Mutating a nanobody against the iron-sulfur cluster assembly protein CyaY

The target was CyaY from Paraferrimonas: MTDSEFHQVADDFMNRVEHAIDSNELDIDVDRSGNVMTLEFDDGGQLVLNKQEPLHELWLASKLGASHYQYRGDNKDWFDERNQITLDVVLIDMVDKLSGEALDLS

The starting binder was a nanobody (VHH) of 122 residues: QVQLQESGGGLVQAGGSLRLSCAASGTISELNIMGWYRQAPGKERELVASIVMGVVTDYADSVKGRFTISRDNAKNTVYLQMNSLKPEDTAVYYCAVAEEGGEFTLDNIAYWGQGTQVTVSS

Structure prediction before any mutation:
Amino acid sequence: MTDSEFHQVADDFMNRVEHAIDSNELDIDVDRSGNVMTLEFDDGGQLVLNKQEPLHELWLASKLGASHYQYRGDNKDWFDERNQITLDVVLIDMVDKLSGEALDLS
Amino acid sequence: QVQLQESGGGLVQAGGSLRLSCAASGTISELNIMGWYRQAPGKERELVASIVMGVVTDYADSVKGRFTISRDNAKNTVYLQMNSLKPEDTAVYYCAVAEEGGEFTLDNIAYWGQGTQVTVSS
């Protein structure tokens, strides 16, 4: 995968997250700057999704932990090989635990 | 393997400030979840602060607004700035690294520093 292809699939995912937050009117502040997407919750807690261009990975961080994901072209998803789980599932779970909001990425 | 070396502890008057440092060696993924625990005499180790990927911070309620955790990625060093110190902040402060994929909790700590003594006199 090229750097350009990486940014395309990573930005598509970040766009999908932002759209889901907006369309469901969730009480989450979204900031995007360069390679970083930050979700900020009412209590000031944060969830950060970061593009790691040299690795072609997305990295997720919050006070609940950190994890990293590789894109799977056949599945069109982001996958954590170590934990055998998709980014969609983990992100939905973290948003629920950090804010009580139900993020719908379908 | 990960090695942690703390510094900056000492004796300080109540209301004073100290800055603790934790120099770490390891790979980026080994060092994503770092922070500080402390242990006062006769008590269990308790969370002070954590930092994930050098940017996402969390604090124990007892230190919010007084303590600040930060990381210098170029030096692989985590700092704890402690302001408005109280006698109840007296403890051995331990730098720690947690396993990636989990929280910064005692059961998920993979590596501990040796500890540095902080003593706050009234």
């Amino acid at each position: 995968m090229t750097d350009s292809e990486f940014h395309q699939v990573a930005d598509d995912f970040m766009n999908r997250v932002e759209h889901a937050i907006d369309s469901n009117e969730l009480d989450i502040d979204v900031d995007r700057s360069g390679n970083v997407m930050t979700l900020e919750f009412d209590d000031g807690g944060q969830l950060v999704l970061n593009k790691q261009e040299p690795l072609h990975e997305l990295w997720l961080a919050s006070k609940l932990g950190a994890s990293h994901y590789q894109y799977r072209g056949d599945n069109k998803d982001w996958f954590d090989e170590r934990n055998q789980i998709t980014l969609d599932v983990v992100l939905i779970d973290m948003v629920d635990k950090l804010s009580g909001e139900a993020l719908d990425l379908s | 393997q990960v090695q942690l070396q703390e510094s900056g502890g000492g004796l300080v008057q109540a209301g004073g400030s100290l800055r603790l440092s934790c120099a770490a060696s390891g790979t980026i993924s080994e060092l994503n979840i770092m922070g500080w625990y402390r242990q006062a005499p006769g008590k269990e180790r308790e969370l002070v602060a954590s930092i994930v990927m050098g940017v996402v911070t969390d604090y124990a309620d007892s230190v919010k607004g007084r303590f600040t955790i930060s990381r210098d990625n170029a030096k692989n060093t985590v700092y704890l700035q402690m302001n408005s110190l109280k006698p109840e902040d007296t403890a051995v402060y331990y730098c720690a690294v947690a396993e990636e994929g989990g929280e910064f909790t005692l059961d998920n700590i993979a590596y501990w520093g040796q500890g540095t003594q902080v003593t706050v006199s009234s």

Numbering ran sequentially along each chain, without an antibody scheme. All structures and binding effects were computed, and none was measured.

The site centred on the target's strands and turn from Trp59 to His68, flanked by Val48 and Arg82. The nanobody's CDR1 and CDR2 loops covered a largely nonpolar patch around target Trp59, Ala61 and Ala66, while CDR3 supplied hydrogen bonds and a salt bridge. Each mutant was made from, and compared with, the best design so far, called the reference.

In this model, E103D appeared to leave binding about the same. This CDR3 residue lay against target Leu64 as either glutamate or the shorter aspartate, suggesting that the extra reach mattered little. The starting design remained the reference.

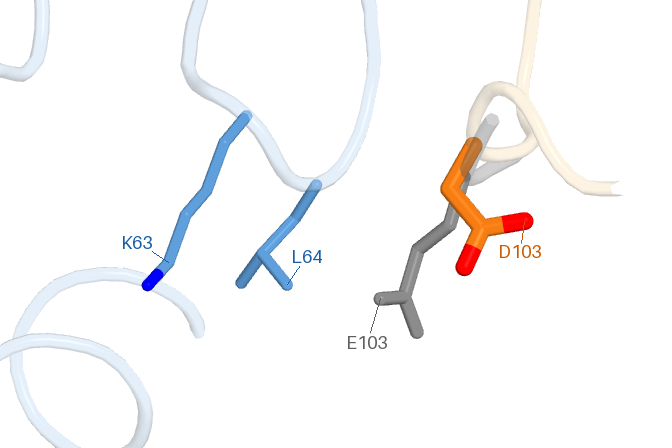
E103D beside target Lys63 and Leu64, with the old side chain gray, the new one orange and target residues blue. These views use one predicted model apiece and draw its polar contacts as dashes; only those that persist from model to model count as bonds in the text.

In the computational screen, I28T/E100T/G101R was predicted to leave binding roughly unchanged. In CDR1, Thr28 lost isoleucine's contact with target Trp59. In CDR3, Thr100 gave up glutamate's hydrogen bond to target His68 and salt bridge to Arg82. The binder's new Arg101, however, bonded to the His68 backbone and paired with target Asp80, albeit close to the like-charged Arg82. Gains and losses may have cancelled, and the mutations were not kept.

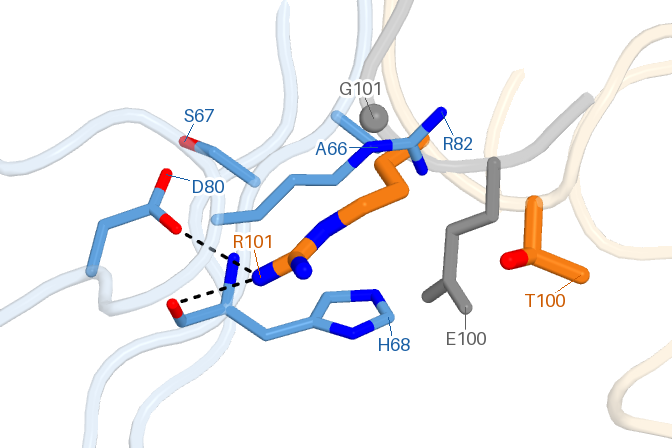
G101R and E100T near target His68, Asp80 and Arg82, with the old binder laid onto the new pose.

Per the run, E100P appeared to compromise binding severely. No reliable bound arrangement emerged, so the reference stood. Proline has neither the carboxylate that engaged target His68 and Arg82 nor a backbone NH, and it restricts loop shape; any of these could have mattered.

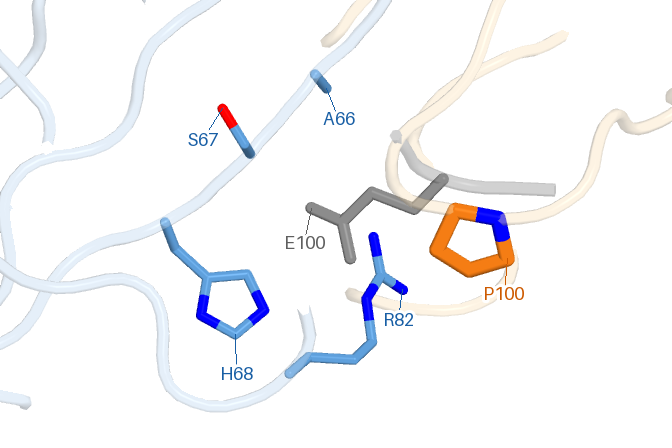
E100P laid onto the earlier pose, near target Ala66, His68 and Arg82.

E100Q appeared to leave the modelled binder far worse at binding, again without a dependable pose, and was dropped. Glutamine keeps glutamate's size but not its charge, which pointed to the salt bridge with target Arg82 as important when nothing compensated for it.

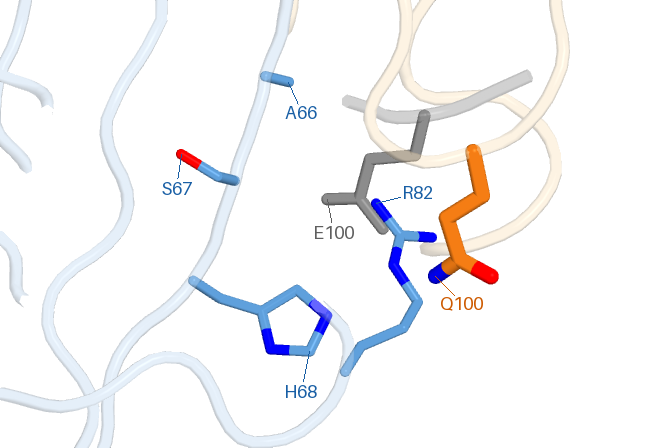
E100Q laid onto the earlier pose, near target Ser67, His68 and Arg82.

V52L/D58Q/G102V was predicted to weaken binding and was discarded. In CDR2, Val52 had rested on target Ala61, Ser62 and Ala66, and Asp58 on target Lys63, while Gly102 in CDR3 only grazed the target. The mutant could not be placed with confidence, and no single mutation could be blamed.

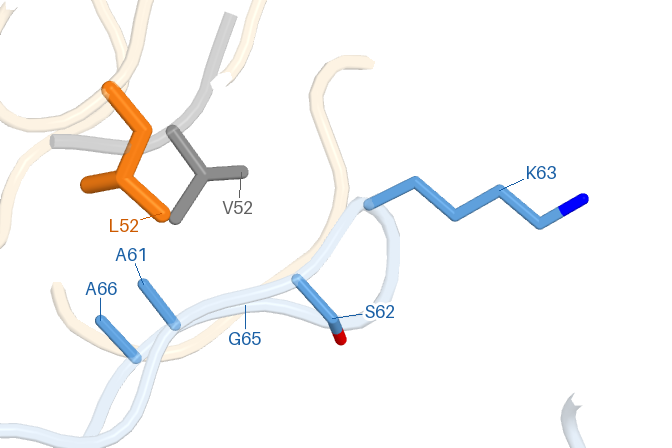
V52L near target Ala61, Ser62 and Ala66.

In the calculations, V55W/G102L/F104W appeared to boost binding. All three positions had made little or no contact. Now Trp55 in CDR2 covered target Val36 and Val48, Leu102 reached target Asn83 and Val90, and Trp104 in CDR3 formed a backbone-to-backbone hydrogen bond with target Leu64. The binder shifted, bringing its Leu31 against target Trp59, Ala66 and His68, while its residues 33, 52 and 53 left Ala66. Burying more nonpolar surface plausibly helped, though this mutant alone could not apportion the credit. It became the reference.

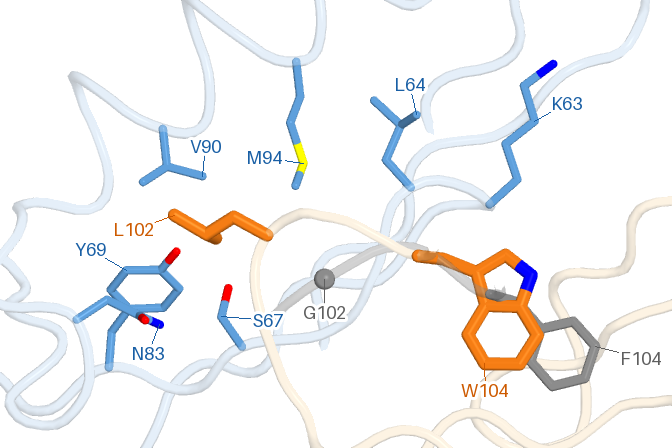
G102L and F104W near target Leu64, Asn83 and Val90.

In this model, I33L appeared to leave the nanobody much worse at binding. This CDR1 residue kept its contact with target Gly65 and added Ala66, but the binder's Leu31 lost target Trp59, Ala66 and His68. Moving the side-chain branch may have disturbed how the loop sat. Ile33 stayed.

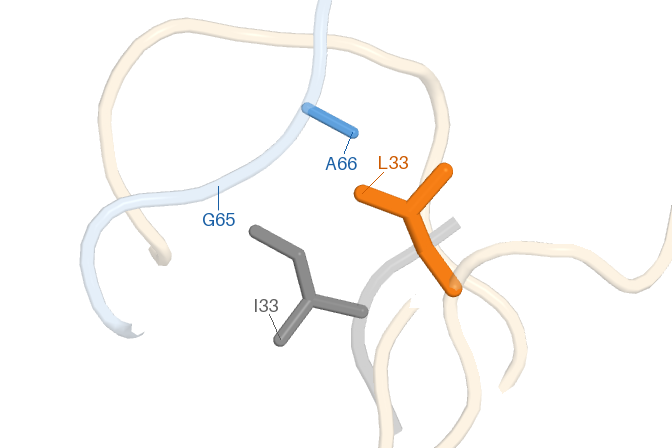
I33L beside target Gly65 and Ala66.

In the screen, the reversion L102G was predicted to weaken binding. Glycine gave up target Asn83 and Val90 and merely brushed Leu64 and Gly65. This isolated one of the three earlier mutations and indicated that Leu102 contributed, so it was retained.

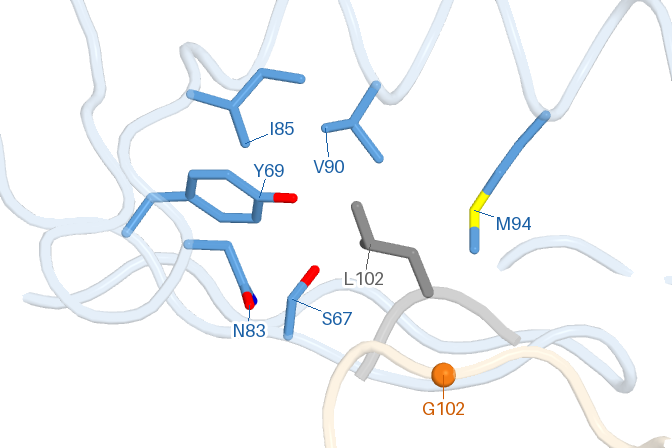
L102G near target Asn83, Ile85 and Val90.

Per the run, G101T appeared to boost binding. Threonine preserved glycine's backbone hydrogen bond with target Ala66, and the gains came nearby. The binder's Glu100 added contact with target Ser67 and a hydrogen bond to the His68 backbone, and its Glu103 formed a salt bridge with target Lys97. Threonine, being less flexible, may have steadied CDR3. This mutant became the reference.

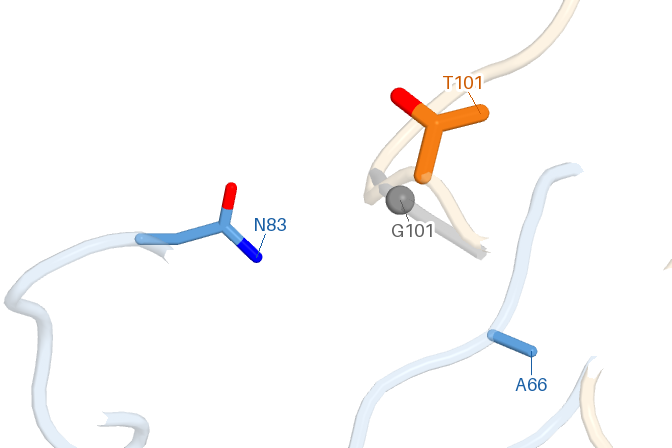
G101T near target Ala66 and Asn83.

N32D appeared to leave the modelled nanobody better at binding and was carried forward as the reference. Neither asparagine nor aspartate at this CDR1 position touched the target consistently, and the binder's Val56 lost target Ala61. The contacts did not explain the gain.

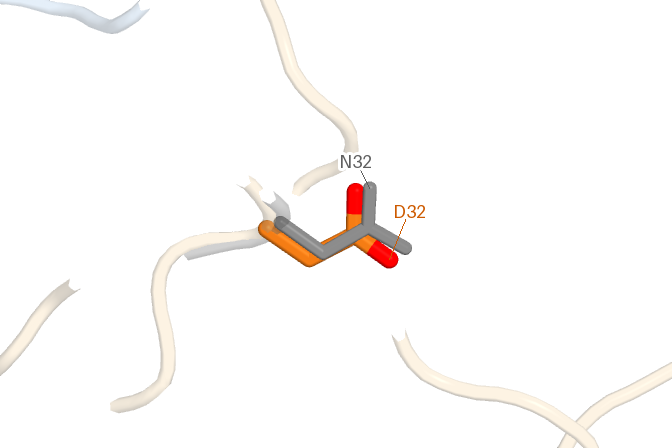
N32D, with no target residue close enough to be drawn.

E100G was predicted to weaken binding greatly and was rejected. Glutamate's hydrogen bonds to target His68 and salt bridge to Arg82 vanished, leaving only a glancing contact with Arg82. The binder's Thr101 also lost its bond to target Ala66, suggesting that Glu100 helped hold its neighbour in place.

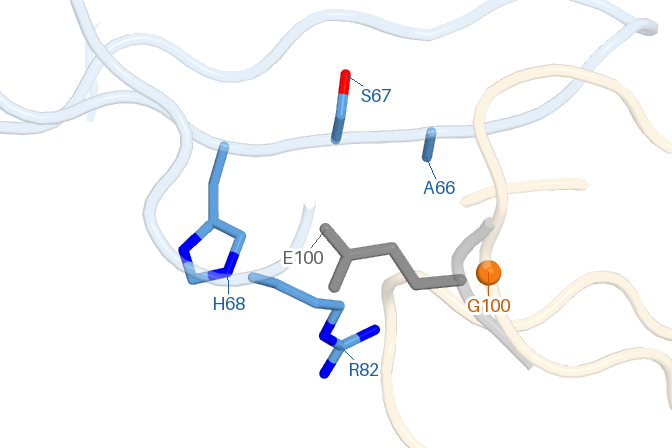
E100G near target Ala66, Ser67, His68 and Arg82.

Computationally, I33V/V56F/L102I appeared to compromise binding badly. Val33 touched target Gly65, and Phe56 in CDR2 added target Gln46, Ala61 and Lys63 to valine's contacts. Ile102 exchanged target Asn83 and Val90 for Ile85. The pose shifted, and the binder's Glu30 and Leu31 both left target Trp59. The new contacts apparently did not repay those lost, although the cause could not be narrowed to one mutation. The reference was unchanged.

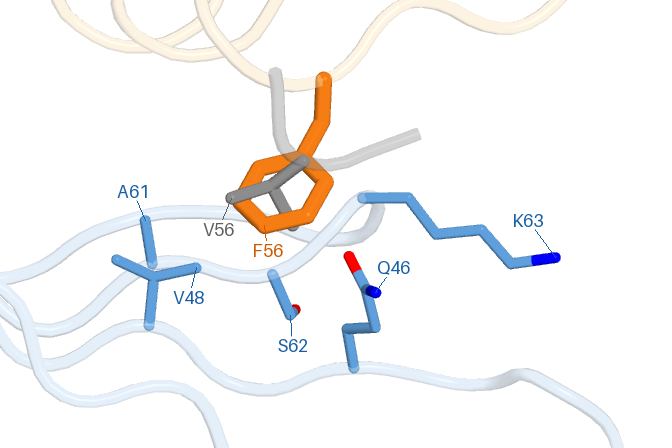
V56F among target Gln46, Val48, Ala61, Ser62 and Lys63.

In this model, E30K/D58P/E103Y appeared to leave binding far weaker. Residue 30 in CDR1 moved from target Trp59 to Leu55, and residue 58 from target Lys63 to Gln46 and Ser62. Glu103 had by now been only marginally engaged, whereas Tyr103 met target Leu64 and Met94 and hydrogen-bonded to Asp93. Yet the binder shifted, separating its Met53 from target Ala61 and its Trp55 from target Val36. That rearrangement may have outweighed the tyrosine's contacts, and the set was dropped.

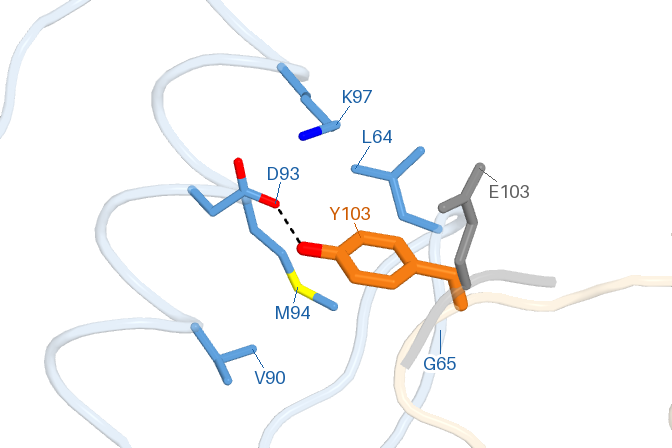
E103Y near target Leu64, Asp93, Met94 and Lys97.

In the screen, M53D/D58Y/E103P was predicted to weaken binding sharply, with no trustworthy pose, and was not kept. Met53 in CDR2 had lain across target Val48, Trp59 and Ala61, where burying a charge would probably be costly. Replacing the binder's Asp58 beside target Lys63, or putting proline into CDR3, could also have been responsible.

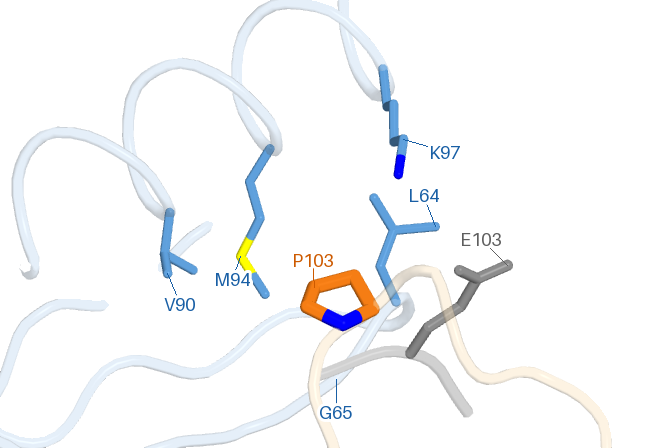
E103P laid onto the earlier pose, near target Leu64, Met94 and Lys97.

Per the run, L102V appeared to compromise binding. Valine still met target Asn83 and Val90 but, being shorter, presumably filled the space less well. The binder's Glu103 also came near the like-charged target Asp93. Leucine stayed.

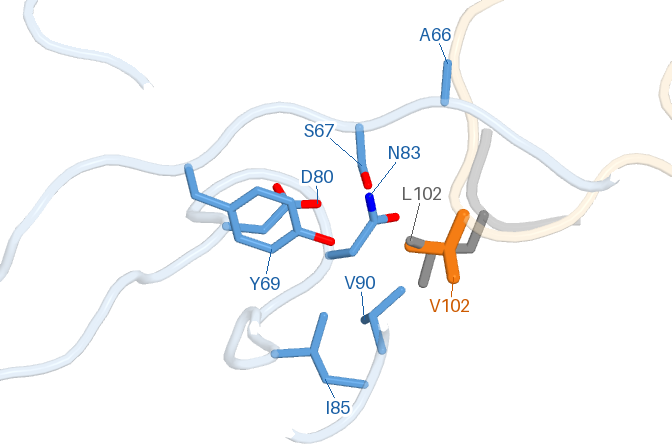
L102V near target Asn83, Ile85 and Val90.

L102G, now made with Thr101 and Asp32 present, appeared to leave the modelled binder far worse at binding and was rejected. Beyond the lost contacts with target Asn83 and Val90, the binder's Trp55 left target Val36, and its Glu100 lost target Ser67 and the bond to the His68 backbone. Leu102 therefore seemed to support the wider interface.

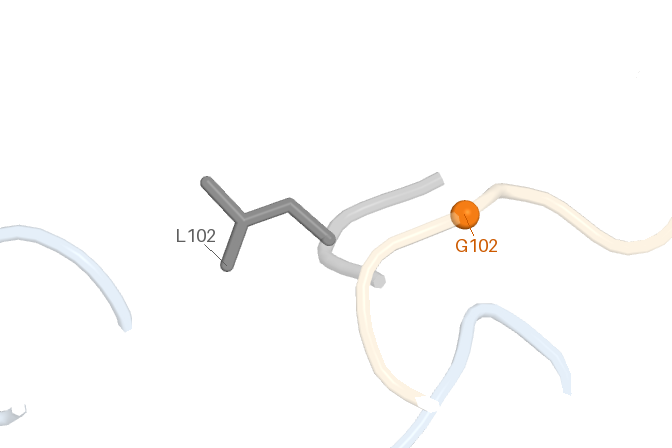
L102G with the old binder laid onto the new pose and no target residue close enough to be drawn.

M53L/W55Y/D58P was predicted to weaken binding drastically and was discarded. These CDR2 positions had covered target Val36, Val48, Trp59, Ala61 and Lys63, and the mutant gave no convincing complex. The first two mutations were fairly conservative, while proline could have distorted the backbone, but their effects were not separated.

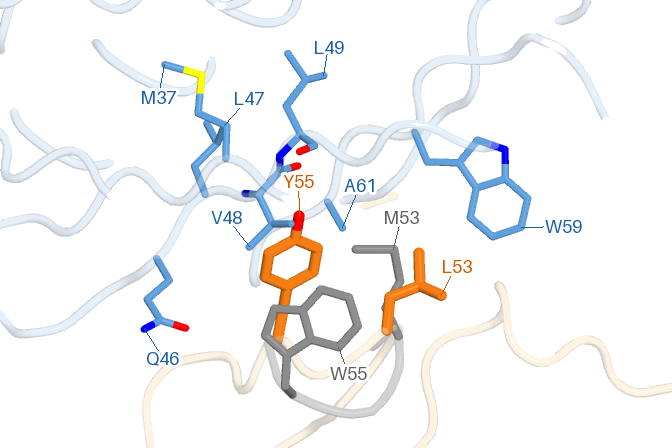
W55Y and M53L laid onto the earlier pose, near target Val48, Trp59 and Ala61.

The best design overall carried N32D/V55W/G101T/G102L/F104W. It was predicted to bind far better than the start, with a confidently modelled interface.

Its sequence was: QVQLQESGGGLVQAGGSLRLSCAASGTISELDIMGWYRQAPGKERELVASIVMGWVTDYADSVKGRFTISRDNAKNTVYLQMNSLKPEDTAVYYCAVAEETLEWTLDNIAYWGQGTQVTVSS

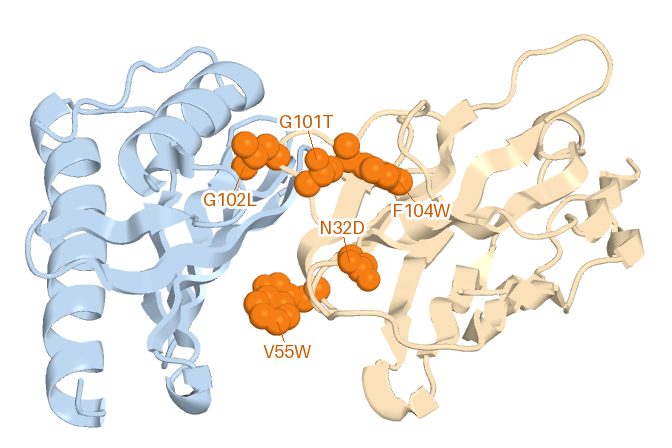
The final complex, with the target pale blue, the binder pale orange and side chains that differ from the start as orange spheres.

For this target, the predictions favored nonpolar coverage alongside a polar anchor. The binder's Leu31, Val52, Met53, Trp55 and Val56 covered the surface spanning target Val36, Val48, Trp59, Ala61 and Ala66. The anchor was the negatively charged Glu100, engaging target His68 and Arg82, and its replacement was tolerated only in the mutant that also carried Arg101. Next to it, the predictions preferred threonine over glycine at 101, and leucine over valine or glycine at 102, against target Asn83 and Val90. Binder residues 101 and 104 bonded through their backbones to target Ala66 and Leu64. Asp32 was favored for unclear reasons.

The predictions argued against removing the charge at binder position 100 without compensation, shrinking Leu102 or exchanging Ile33 for leucine. Every mutant that introduced proline or replaced Asp58 was also predicted to bind worse, although Asp58 was never changed alone. New contacts were a poor guide when established ones disappeared with them.